The target is a 4-phosphopantetheinyl transferase family protein from Myxococcia, or possibly one domain of it.

Target sequence: MIGNDVVDLGDPESRAEGRHPRFDERVFDEAERALIEASGQPERIRWLLWAAKESAYKAARKADPRTVFAPSRFHTERCADAWLTVGIGDRRFRVDVVMGAGHLHAVARGAADPPAAVHSAVARLPALATGSEAVRQLAIARLSRLLAVAPEELAIRREGRIPALWLRGSRSPADLSLSHHGRFVAFACRLP

Starting binder sequence: MKSLSDLSLAFKRKQFKFFLKKGMSRKAVLDFFNDDDDDDKDYVSFDSLGFSDEELDEFESDWI

Folding the sequences together gives this model.
Amino acid sequence: MIGNDVVDLGDPESRAEGRHPRFDERVFDEAERALIEASGQPERIRWLLWAAKESAYKAARKADPRTVFAPSRFHTERCADAWLTVGIGDRRFRVDVVMGAGHLHAVARGAADPPAAVHSAVARLPALATGSEAVRQLAIARLSRLLAVAPEELAIRREGRIPALWLRGSRSPADLSLSHHGRFVAFACRLP
Amino acid sequence: MKSLSDLSLAFKRKQFKFFLKKGMSRKAVLDFFNDDDDDDKDYVSFDSLGFSDEELDEFESDWI
């Protein structure tokens, strides 16, 4: 199961003046707040920890649709150089994070999942495009090249609140996650 | 010093929109803004912030 989240670090929603004054208190546990406070770049760590929780939630709800995203219930249990472990109850997720120019991208997978190829990309939102339209176009463009098919042979459909990839009119076994924030769109895909 | 009651209507609406678009449940968003430790103000609800059902559905549907 895969989830992803992109954060535009320059978006007004990501800046201190756009944040609830008790945000850290209500989102993060004591250990997580200590990581933010100890950092020379507290804003980057704050949004890294947030993106890790949200990407883990997107993965978790695919296995259990009853999963609720209450961020304080998702806990960082390990934070290493380029990846974290996020836990909720007895479930665990490995989250890989890439920092880009003015954004970050988190990709979560079940910690007990078998090894599999994970493909991801981030792009800037085109002018006049909606985030939902642009992220679908990005995913189709990249996945059609990866799978060596024409873009018209792929479709992304909604199954509830979960995106599903279709190839030549049949449901693909690929596990797809979409995200957008501010100026950025992103996807992650786990191929069987 | 900022309390929840000091925050503007526009700011509160932006925060609710942000959290819903990120996949937080409506209950989790309300709990975030109405934490029992914050005993100095009026209860914040979707109605008190002027959200329509259509707006809330739209925000939740943007989440994928």
């Amino acid at each position: 199961m895969i989830g992803n989240d992109v954060v535009d670090l320059g978006d007004p929603e990501s800046r201190a003046e756009g944040r609830h004054p008790r945000f850290d208190e209500r989102v993060f546990d004591e250990a997580e707040r200590a990581l933010i406070e100890a950092s020379g770049q507290p804003e980057r760590i704050r949004w890294l920890l947030w993106a890790a929780k949200e990407s883990a939630y997107k993965a978790a709800r695919k296995a259990d649709p009853r999963t609720v995203f209450a961020p304080s219930r998702f806990h960082t249990e390990r934070c290493a150089d380029a990846w974290l472990t996020v836990g909720i109850g007895d479930r665990r997720f490995r989250v890989d994070v890439v920092m880009g120019a003015g954004h970050l991208h988190a990709v979560a997978r079940g910690a007990a999942d078998p090894p599999a190829a994970v493909h991801s990309a981030v792009a800037r939102l085109p002018a006049l495009a909606t985030g939902s339209e642009a992220v679908r176009q990005l995913a189709i463009a990249r996945l059609s090249r990866l799978l060596a098919v024409a873009p018209e042979e792929l479709a992304i459909r909604r199954e509830g609140r979960i995106p599903a990839l279709w190839l030549r009119g049949s449901r693909s076994p690929a596990d797809l996650s979409l995200s957008h924030h501010g100026r950025f769109v992103a996807f992650a895909c786990r191929l069987p | 010093m900022k309390s929840l009651s000091d925050l503007s209507l526009a700011f509160k609406r932006k925060q609710f929109k942000f959290f819903l678009k990120k996949g937080m449940s409506r209950k989790a968003v309300l709990d975030f803004f109405n934490d029992d430790d914050d005993d100095d103000k009026d209860y914040v609800s979707f109605d008190s912030l002027g959200f329509s059902d259509e707006e809330l559905d739209e925000f939740e549907s943007d989440w994928i």

Every structure and outcome here is a computed prediction, and none rests on a binding measurement.

Step 1. What does Ile64→Leu do at the binder's C-terminus?

Result: Predicted binding is essentially unchanged. Ile64 rests against the target's Leu178, while leucine only grazes that residue and several others nearby. The binder's Gln15 gains contacts with target His20, but its Phe32 loses touch with target Phe23. These shifts may cancel, and the starting binder remains the best design so far.

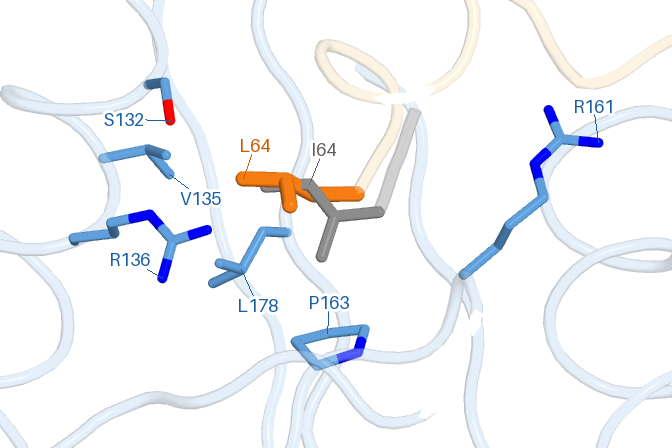
Ile64→Leu, with the old side chain in gray, the new one in orange and target residues, including Arg136, Arg161 and Leu178, in blue. The close-ups each come from a single predicted structure, whose polar contacts are dashed; a bond that most other predictions lack is treated as absent in the text.

Step 2. How does the binder fare with Phe33→Pro in its second helix and Ser61→Leu in its third?

Result: It is far less likely to bind, by the model, and the edits are dropped. Originally Phe33 lies against the target's His20, and the backbone of Ser61 hydrogen-bonds to target Arg158. The variant cannot be placed reliably, so its contacts are unknown. Proline removes an aromatic ring and tends to disrupt helices, but either edit could be responsible.

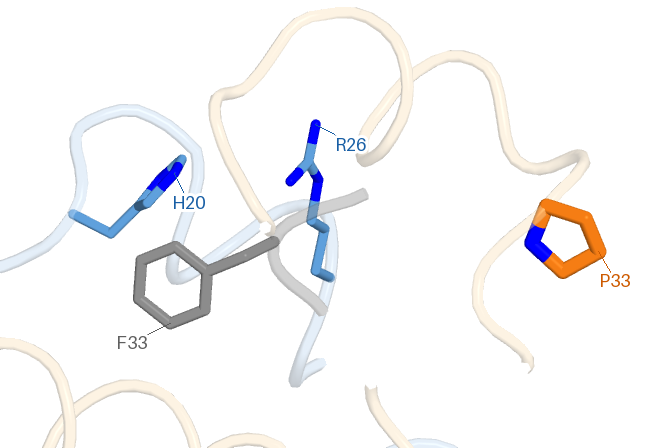
Phe33→Pro near target His20 and Arg26, with the variant laid onto the earlier design's pose.

Step 3. What follows from Phe32→Val in the second helix, with Asp35→Ser in the loop after it?

Result: The pair is predicted to weaken binding and is not kept. The binder's Phe32 sits against the target's His20, Phe23 and Arg26, whereas Asp35 only brushes Arg26. The variant's position is uncertain. Valine may be too short to replace the ring, although the lost negative charge could also matter.

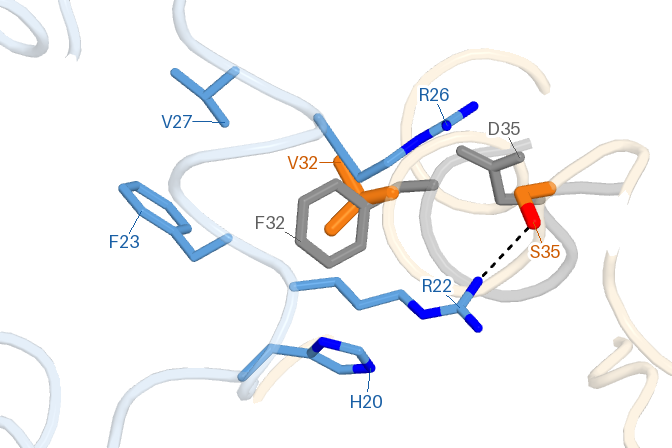
Phe32→Val and Asp35→Ser, with target His20, Arg22, Phe23, Arg26 and Val27.

Step 4. What about Ala28→Lys and Phe32→Leu, both in the second helix?

Result: By the model, binding becomes much less likely, so both are discarded. The binder's small Ala28 fits against target Ala70, where a long, charged lysine might be crowded. Leucine keeps position 32 hydrophobic but lacks the flat ring that meets target His20 and Phe23. With no dependable placement for the variant, both explanations are tentative.

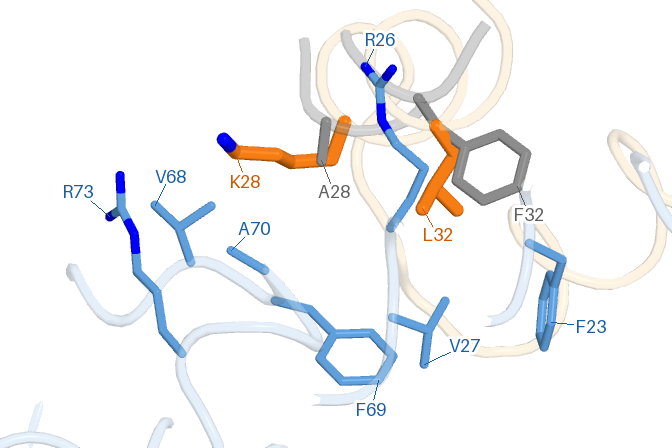
Ala28→Lys and Phe32→Leu, with target residues including Phe23, Arg26, Phe69 and Ala70.

Step 5. What happens with Gln15→Leu in the first helix and Glu60→Asp in the third?

Result: The edits are predicted to weaken binding sharply and are set aside. The side chain of the binder's Gln15 hydrogen-bonds to the backbone of target Gly18, which a leucine side chain cannot do. Glu60 bonds to target Arg161 through its backbone, which aspartate also has. That casts suspicion on Gln15→Leu, though the model settles on no trustworthy arrangement.

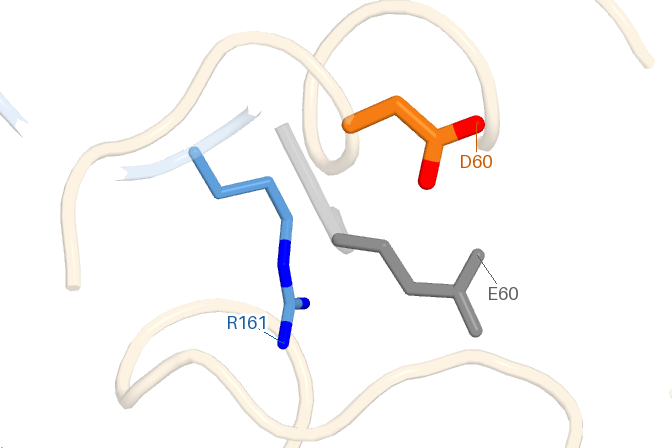
Glu60→Asp beside target Arg161.

Step 6. What is the effect of Leu7→Met in the binder's N-terminal loop?

Result: The likelihood of binding hardly moves, by the model. Leucine and methionine both lean on the target's Pro21, and either hydrophobic side chain seems adequate there. Leu7 stays.

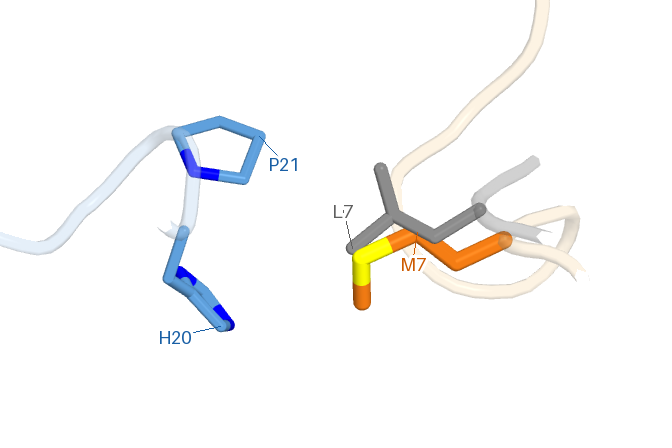
Leu7→Met beside target His20 and Pro21.

Step 7. What if the binder takes Asp35→Glu and Glu60→Asp together?

Result: Predicted binding holds about level, and neither edit is adopted. Both preserve a negative charge. Position 35 still just skims target Arg26, and position 60 keeps its backbone hydrogen bond to target Arg161. The tolerance of Asp60 here points further toward Gln15→Leu as the trouble in step 5.

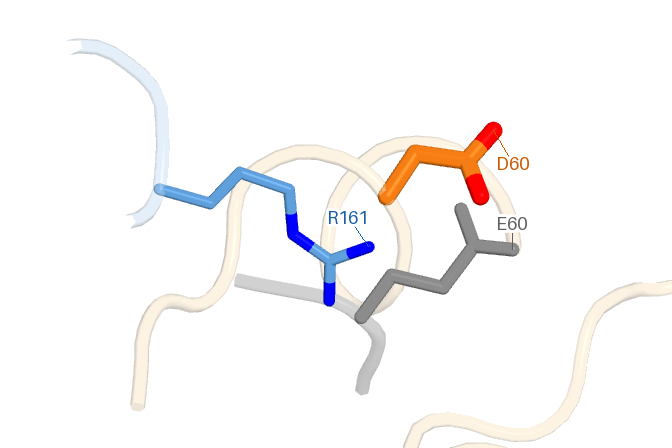
Glu60→Asp next to the target's Arg161.

Step 8. What comes of Met1→Lys at the N-terminus and Lys21→Arg in the first helix?

Result: Together they are predicted to strengthen binding greatly, and this becomes the best design so far. Position 1 makes no lasting contact before or after. Lys21 also has none, but Arg21 hydrogen-bonds to both the side chain and backbone of target His180, while its own backbone bonds to target Arg161. Arginine's broad guanidinium group can donate hydrogen bonds in several directions, making it the likelier contributor, though it is not tested alone. Elsewhere, the binder's Leu7 moves from target Pro21 to Gly18, and its Gln15 engages target Arg19 and His20.

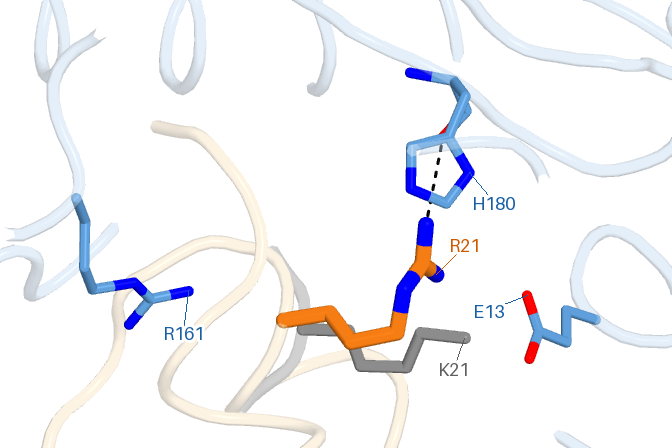
Lys21→Arg with target Glu13, Arg161 and His180.

Step 9. With Lys1 and Arg21 in place, what does Phe32→Ile do in the second helix?

Result: This single edit is predicted to weaken binding greatly, so Phe32 stays. The ring spans the target's His20, Phe23, Arg26 and Val27, but isoleucine reaches only Arg26. The binder's Arg21 also loses its bonds to target His180. Along with the valine and leucine variants, this suggests that the patch needs a broad aromatic surface and that hydrophobicity alone is insufficient.

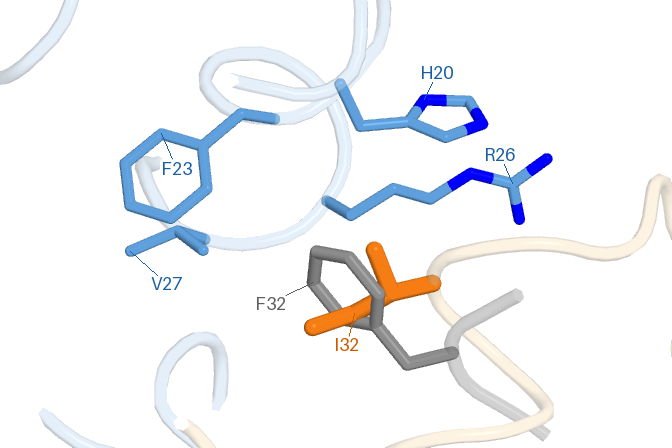
Phe32→Ile with target His20, Phe23, Arg26 and Val27.

Step 10. How do Lys22→Arg in the first helix and Ile64→Asp at the C-terminus work out?

Result: The variant is less likely to bind, by the model, and is not carried forward. Arg22 retains lysine's salt bridge to target Asp5 and its contacts with Trp50 and Glu54, adding a salt bridge to Glu54. Asp64 pairs with target Arg136 but gives up the contacts that Ile64 now makes with Arg61 and Arg161. The new charge pairs may not repay that loss, though the edits cannot be judged separately.

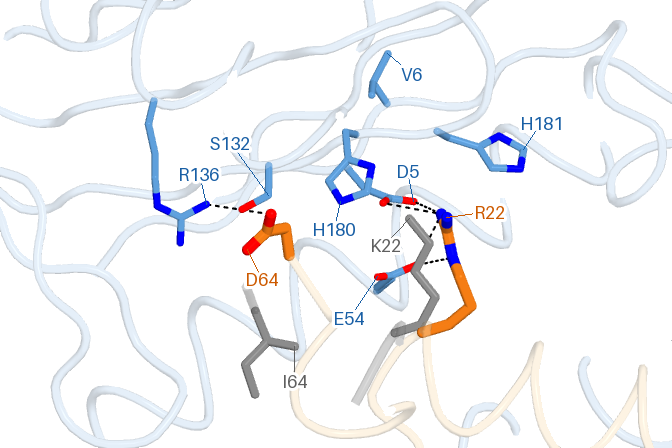
Lys22→Arg and Ile64→Asp, with target residues including Asp5, Glu54 and Arg136.

Step 11. What does Ser61→Tyr bring to the third helix?

Result: It is predicted to weaken binding, and serine is retained. Tyrosine keeps the backbone hydrogen bond to target Arg158 and also lies against that residue, while the binder's Gln15 loses contact with target Arg19. The local contacts do not explain the decline.

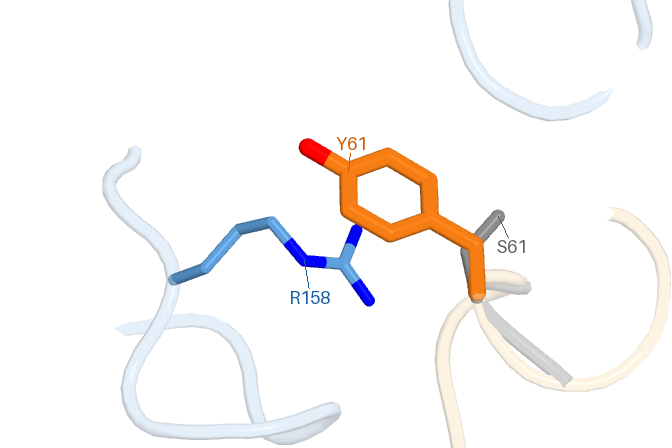
Ser61→Tyr beside target Arg158.

Step 12. How does Lys14→Gln in the first helix affect the design?

Result: The binder is more likely to bind, by the model, and Gln14 joins Lys1 and Arg21 in the best design so far. Lys14 makes only glancing contact with the target's Pro12 and Glu13. Glutamine settles against both and hydrogen-bonds to the backbone of Pro12. Its shorter side chain, ending in a neutral amide, appears better matched to this stretch of target helix.

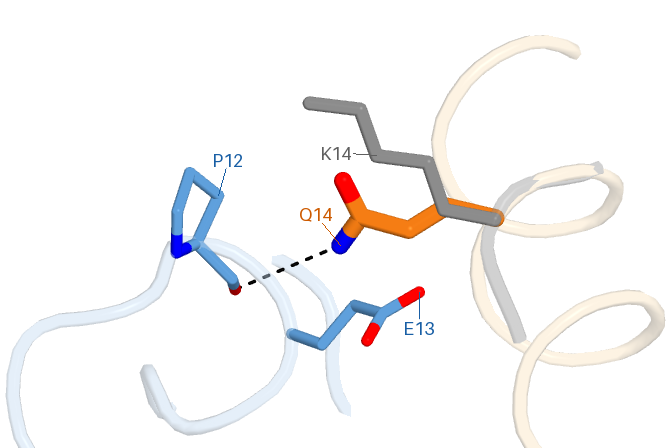
Lys14→Gln with target Pro12 and Glu13.

Step 13. What happens when the N-terminal loop takes Ser3→Trp and Leu7→Thr?

Result: Predicted binding weakens substantially, and both edits are dropped. Ser3 scarcely reaches target Pro21, whereas tryptophan covers His20 and Pro21 and hydrogen-bonds to the backbone of Gly18. However, Thr7 loses leucine's contacts with target Gly18 and Arg19, and the binder's Gln15 lets go of Arg19 and its bond to His20. The bulky ring may displace these contacts, or threonine may be too small and polar to maintain them.

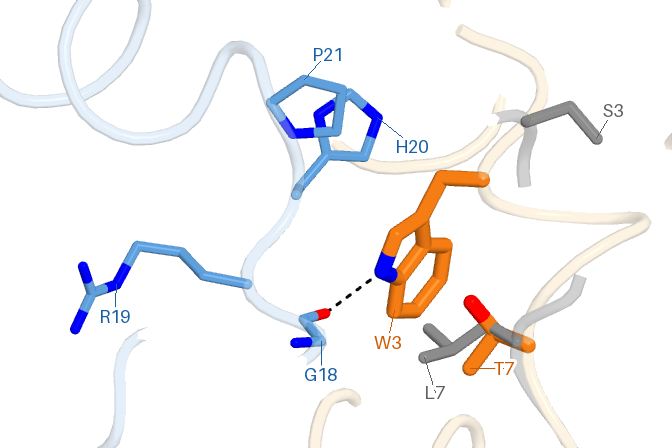
Ser3→Trp and Leu7→Thr near target Gly18 through Pro21, with the old binder laid onto the new pose.

Step 14. What about Lys2→Pro in the same loop?

Result: The model finds binding about as likely as before. Lys2 hovers at the edge of target Pro21 and Arg22, and proline sits more closely against Pro21. This peripheral contact seems to add little, and Lys2 stays.

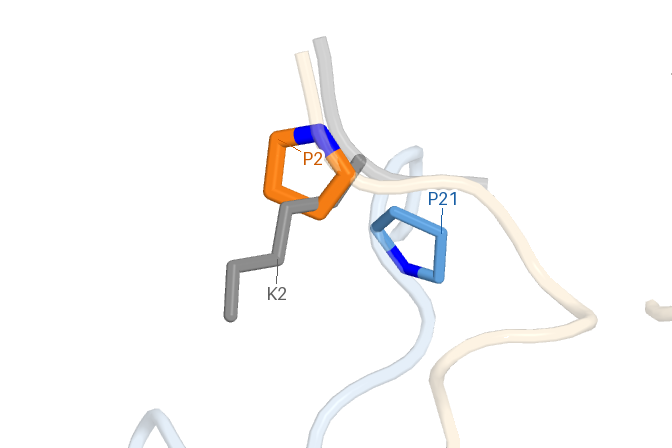
Lys2→Pro beside target Pro21.

Step 15. What is the effect of Phe11→Ala in the first helix?

Result: Predicted binding is much the same, and the edit is not adopted. Phe11 touches the target's Glu17 and Gly18, and alanine keeps only Gly18. Unlike the ring at binder position 32, this one appears dispensable, perhaps because it meets no aromatic partner.

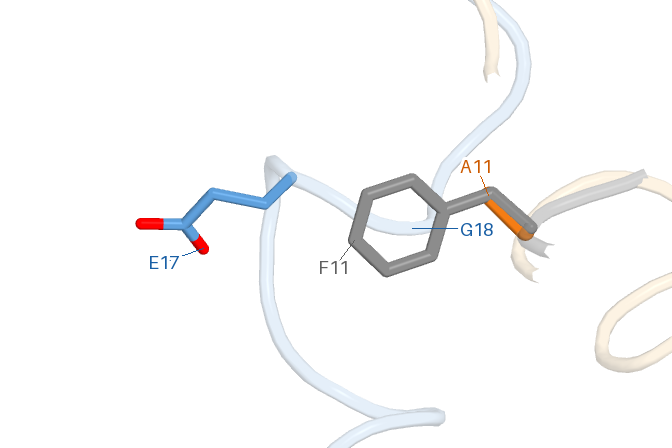
Phe11→Ala with target Glu17 and Gly18.

Step 16. How does the binder respond to Leu4→Val in the N-terminal loop and Phe33→Leu in the second helix?

Result: It becomes much less likely to bind, by the model, and neither edit is kept. Leu4 and Phe33 both press against the target's His20, which their smaller replacements only graze. The binder's Leu7 also loses target Gly18 and Arg19, suggesting a looser fit along this part of the target.

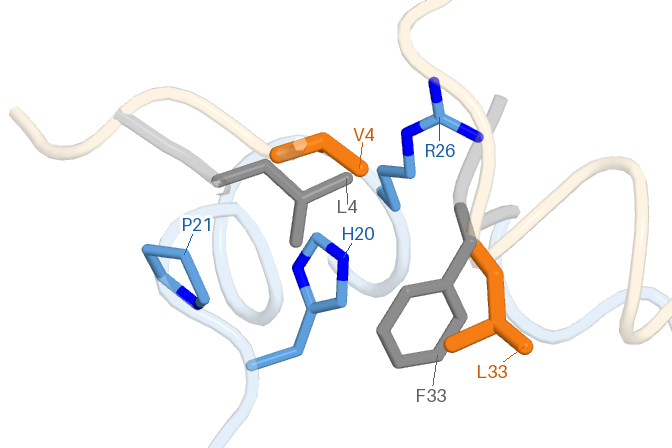
Leu4→Val and Phe33→Leu, with target His20, Pro21 and Arg26.

Step 17. What does Phe33→Leu do on its own?

Result: It is predicted to weaken binding severely, so Phe33 stays. Leu33 still contacts target His20 and adds a backbone hydrogen bond to it, but the binder's Leu7 again loses target Gly18 and Arg19. An aromatic ring against the histidine may help hold the neighboring contacts in position. This edit could account for the decline in step 16, leaving the effect of Val4 unresolved.

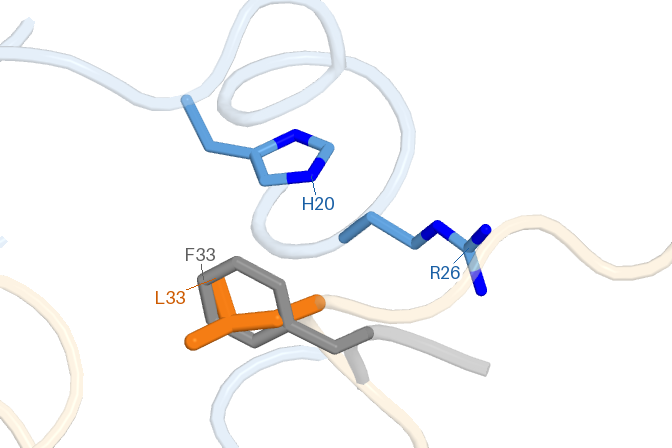
Phe33→Leu with target His20 and Arg26.

The best design overall comes from step 12 and carries Met1→Lys, Lys14→Gln and Lys21→Arg. By the model, it is far more likely to bind than the starting binder, and its interface is predicted with confidence.

Final binder sequence: KKSLSDLSLAFKRQQFKFFLRKGMSRKAVLDFFNDDDDDDKDYVSFDSLGFSDEELDEFESDWI

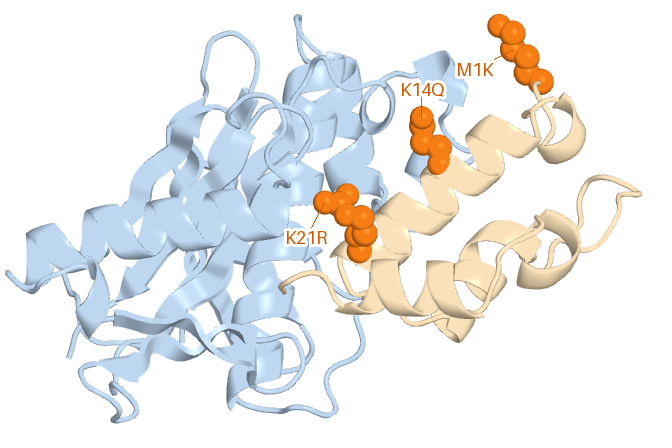
The whole final complex, with the target in pale blue, the binder in pale orange and side chains that differ from the start as orange spheres.

For this target, the predictions favor phenylalanine at binder positions 32 and 33, set against the patch formed by target His20, Phe23, Arg26 and Val27. They also favor hydrogen-bonding side chains along the first helix: glutamine at 14 for the backbone of target Pro12, probably glutamine at 15 for the backbone of His20, and probably arginine at 21 for His180 and a salt bridge to Glu13.

The modelled interface also includes the binder's Phe18 and Phe19 against target Trp50, Lys22 paired with target Asp5, and Trp63 against target Pro163 and Leu178, although no edit isolates their contributions. Sizeable hydrophobic residues appear to suit binder positions 4, 7 and 64, while positions 2 and 11 and the acids at 35 and 60 tolerate the changes tried.

The predictions argue against aliphatic replacements at 32 or 33, tyrosine at 61 and, less certainly, leucine at 15. They also caution against adding a salt bridge or a bulky ring at the expense of existing contacts.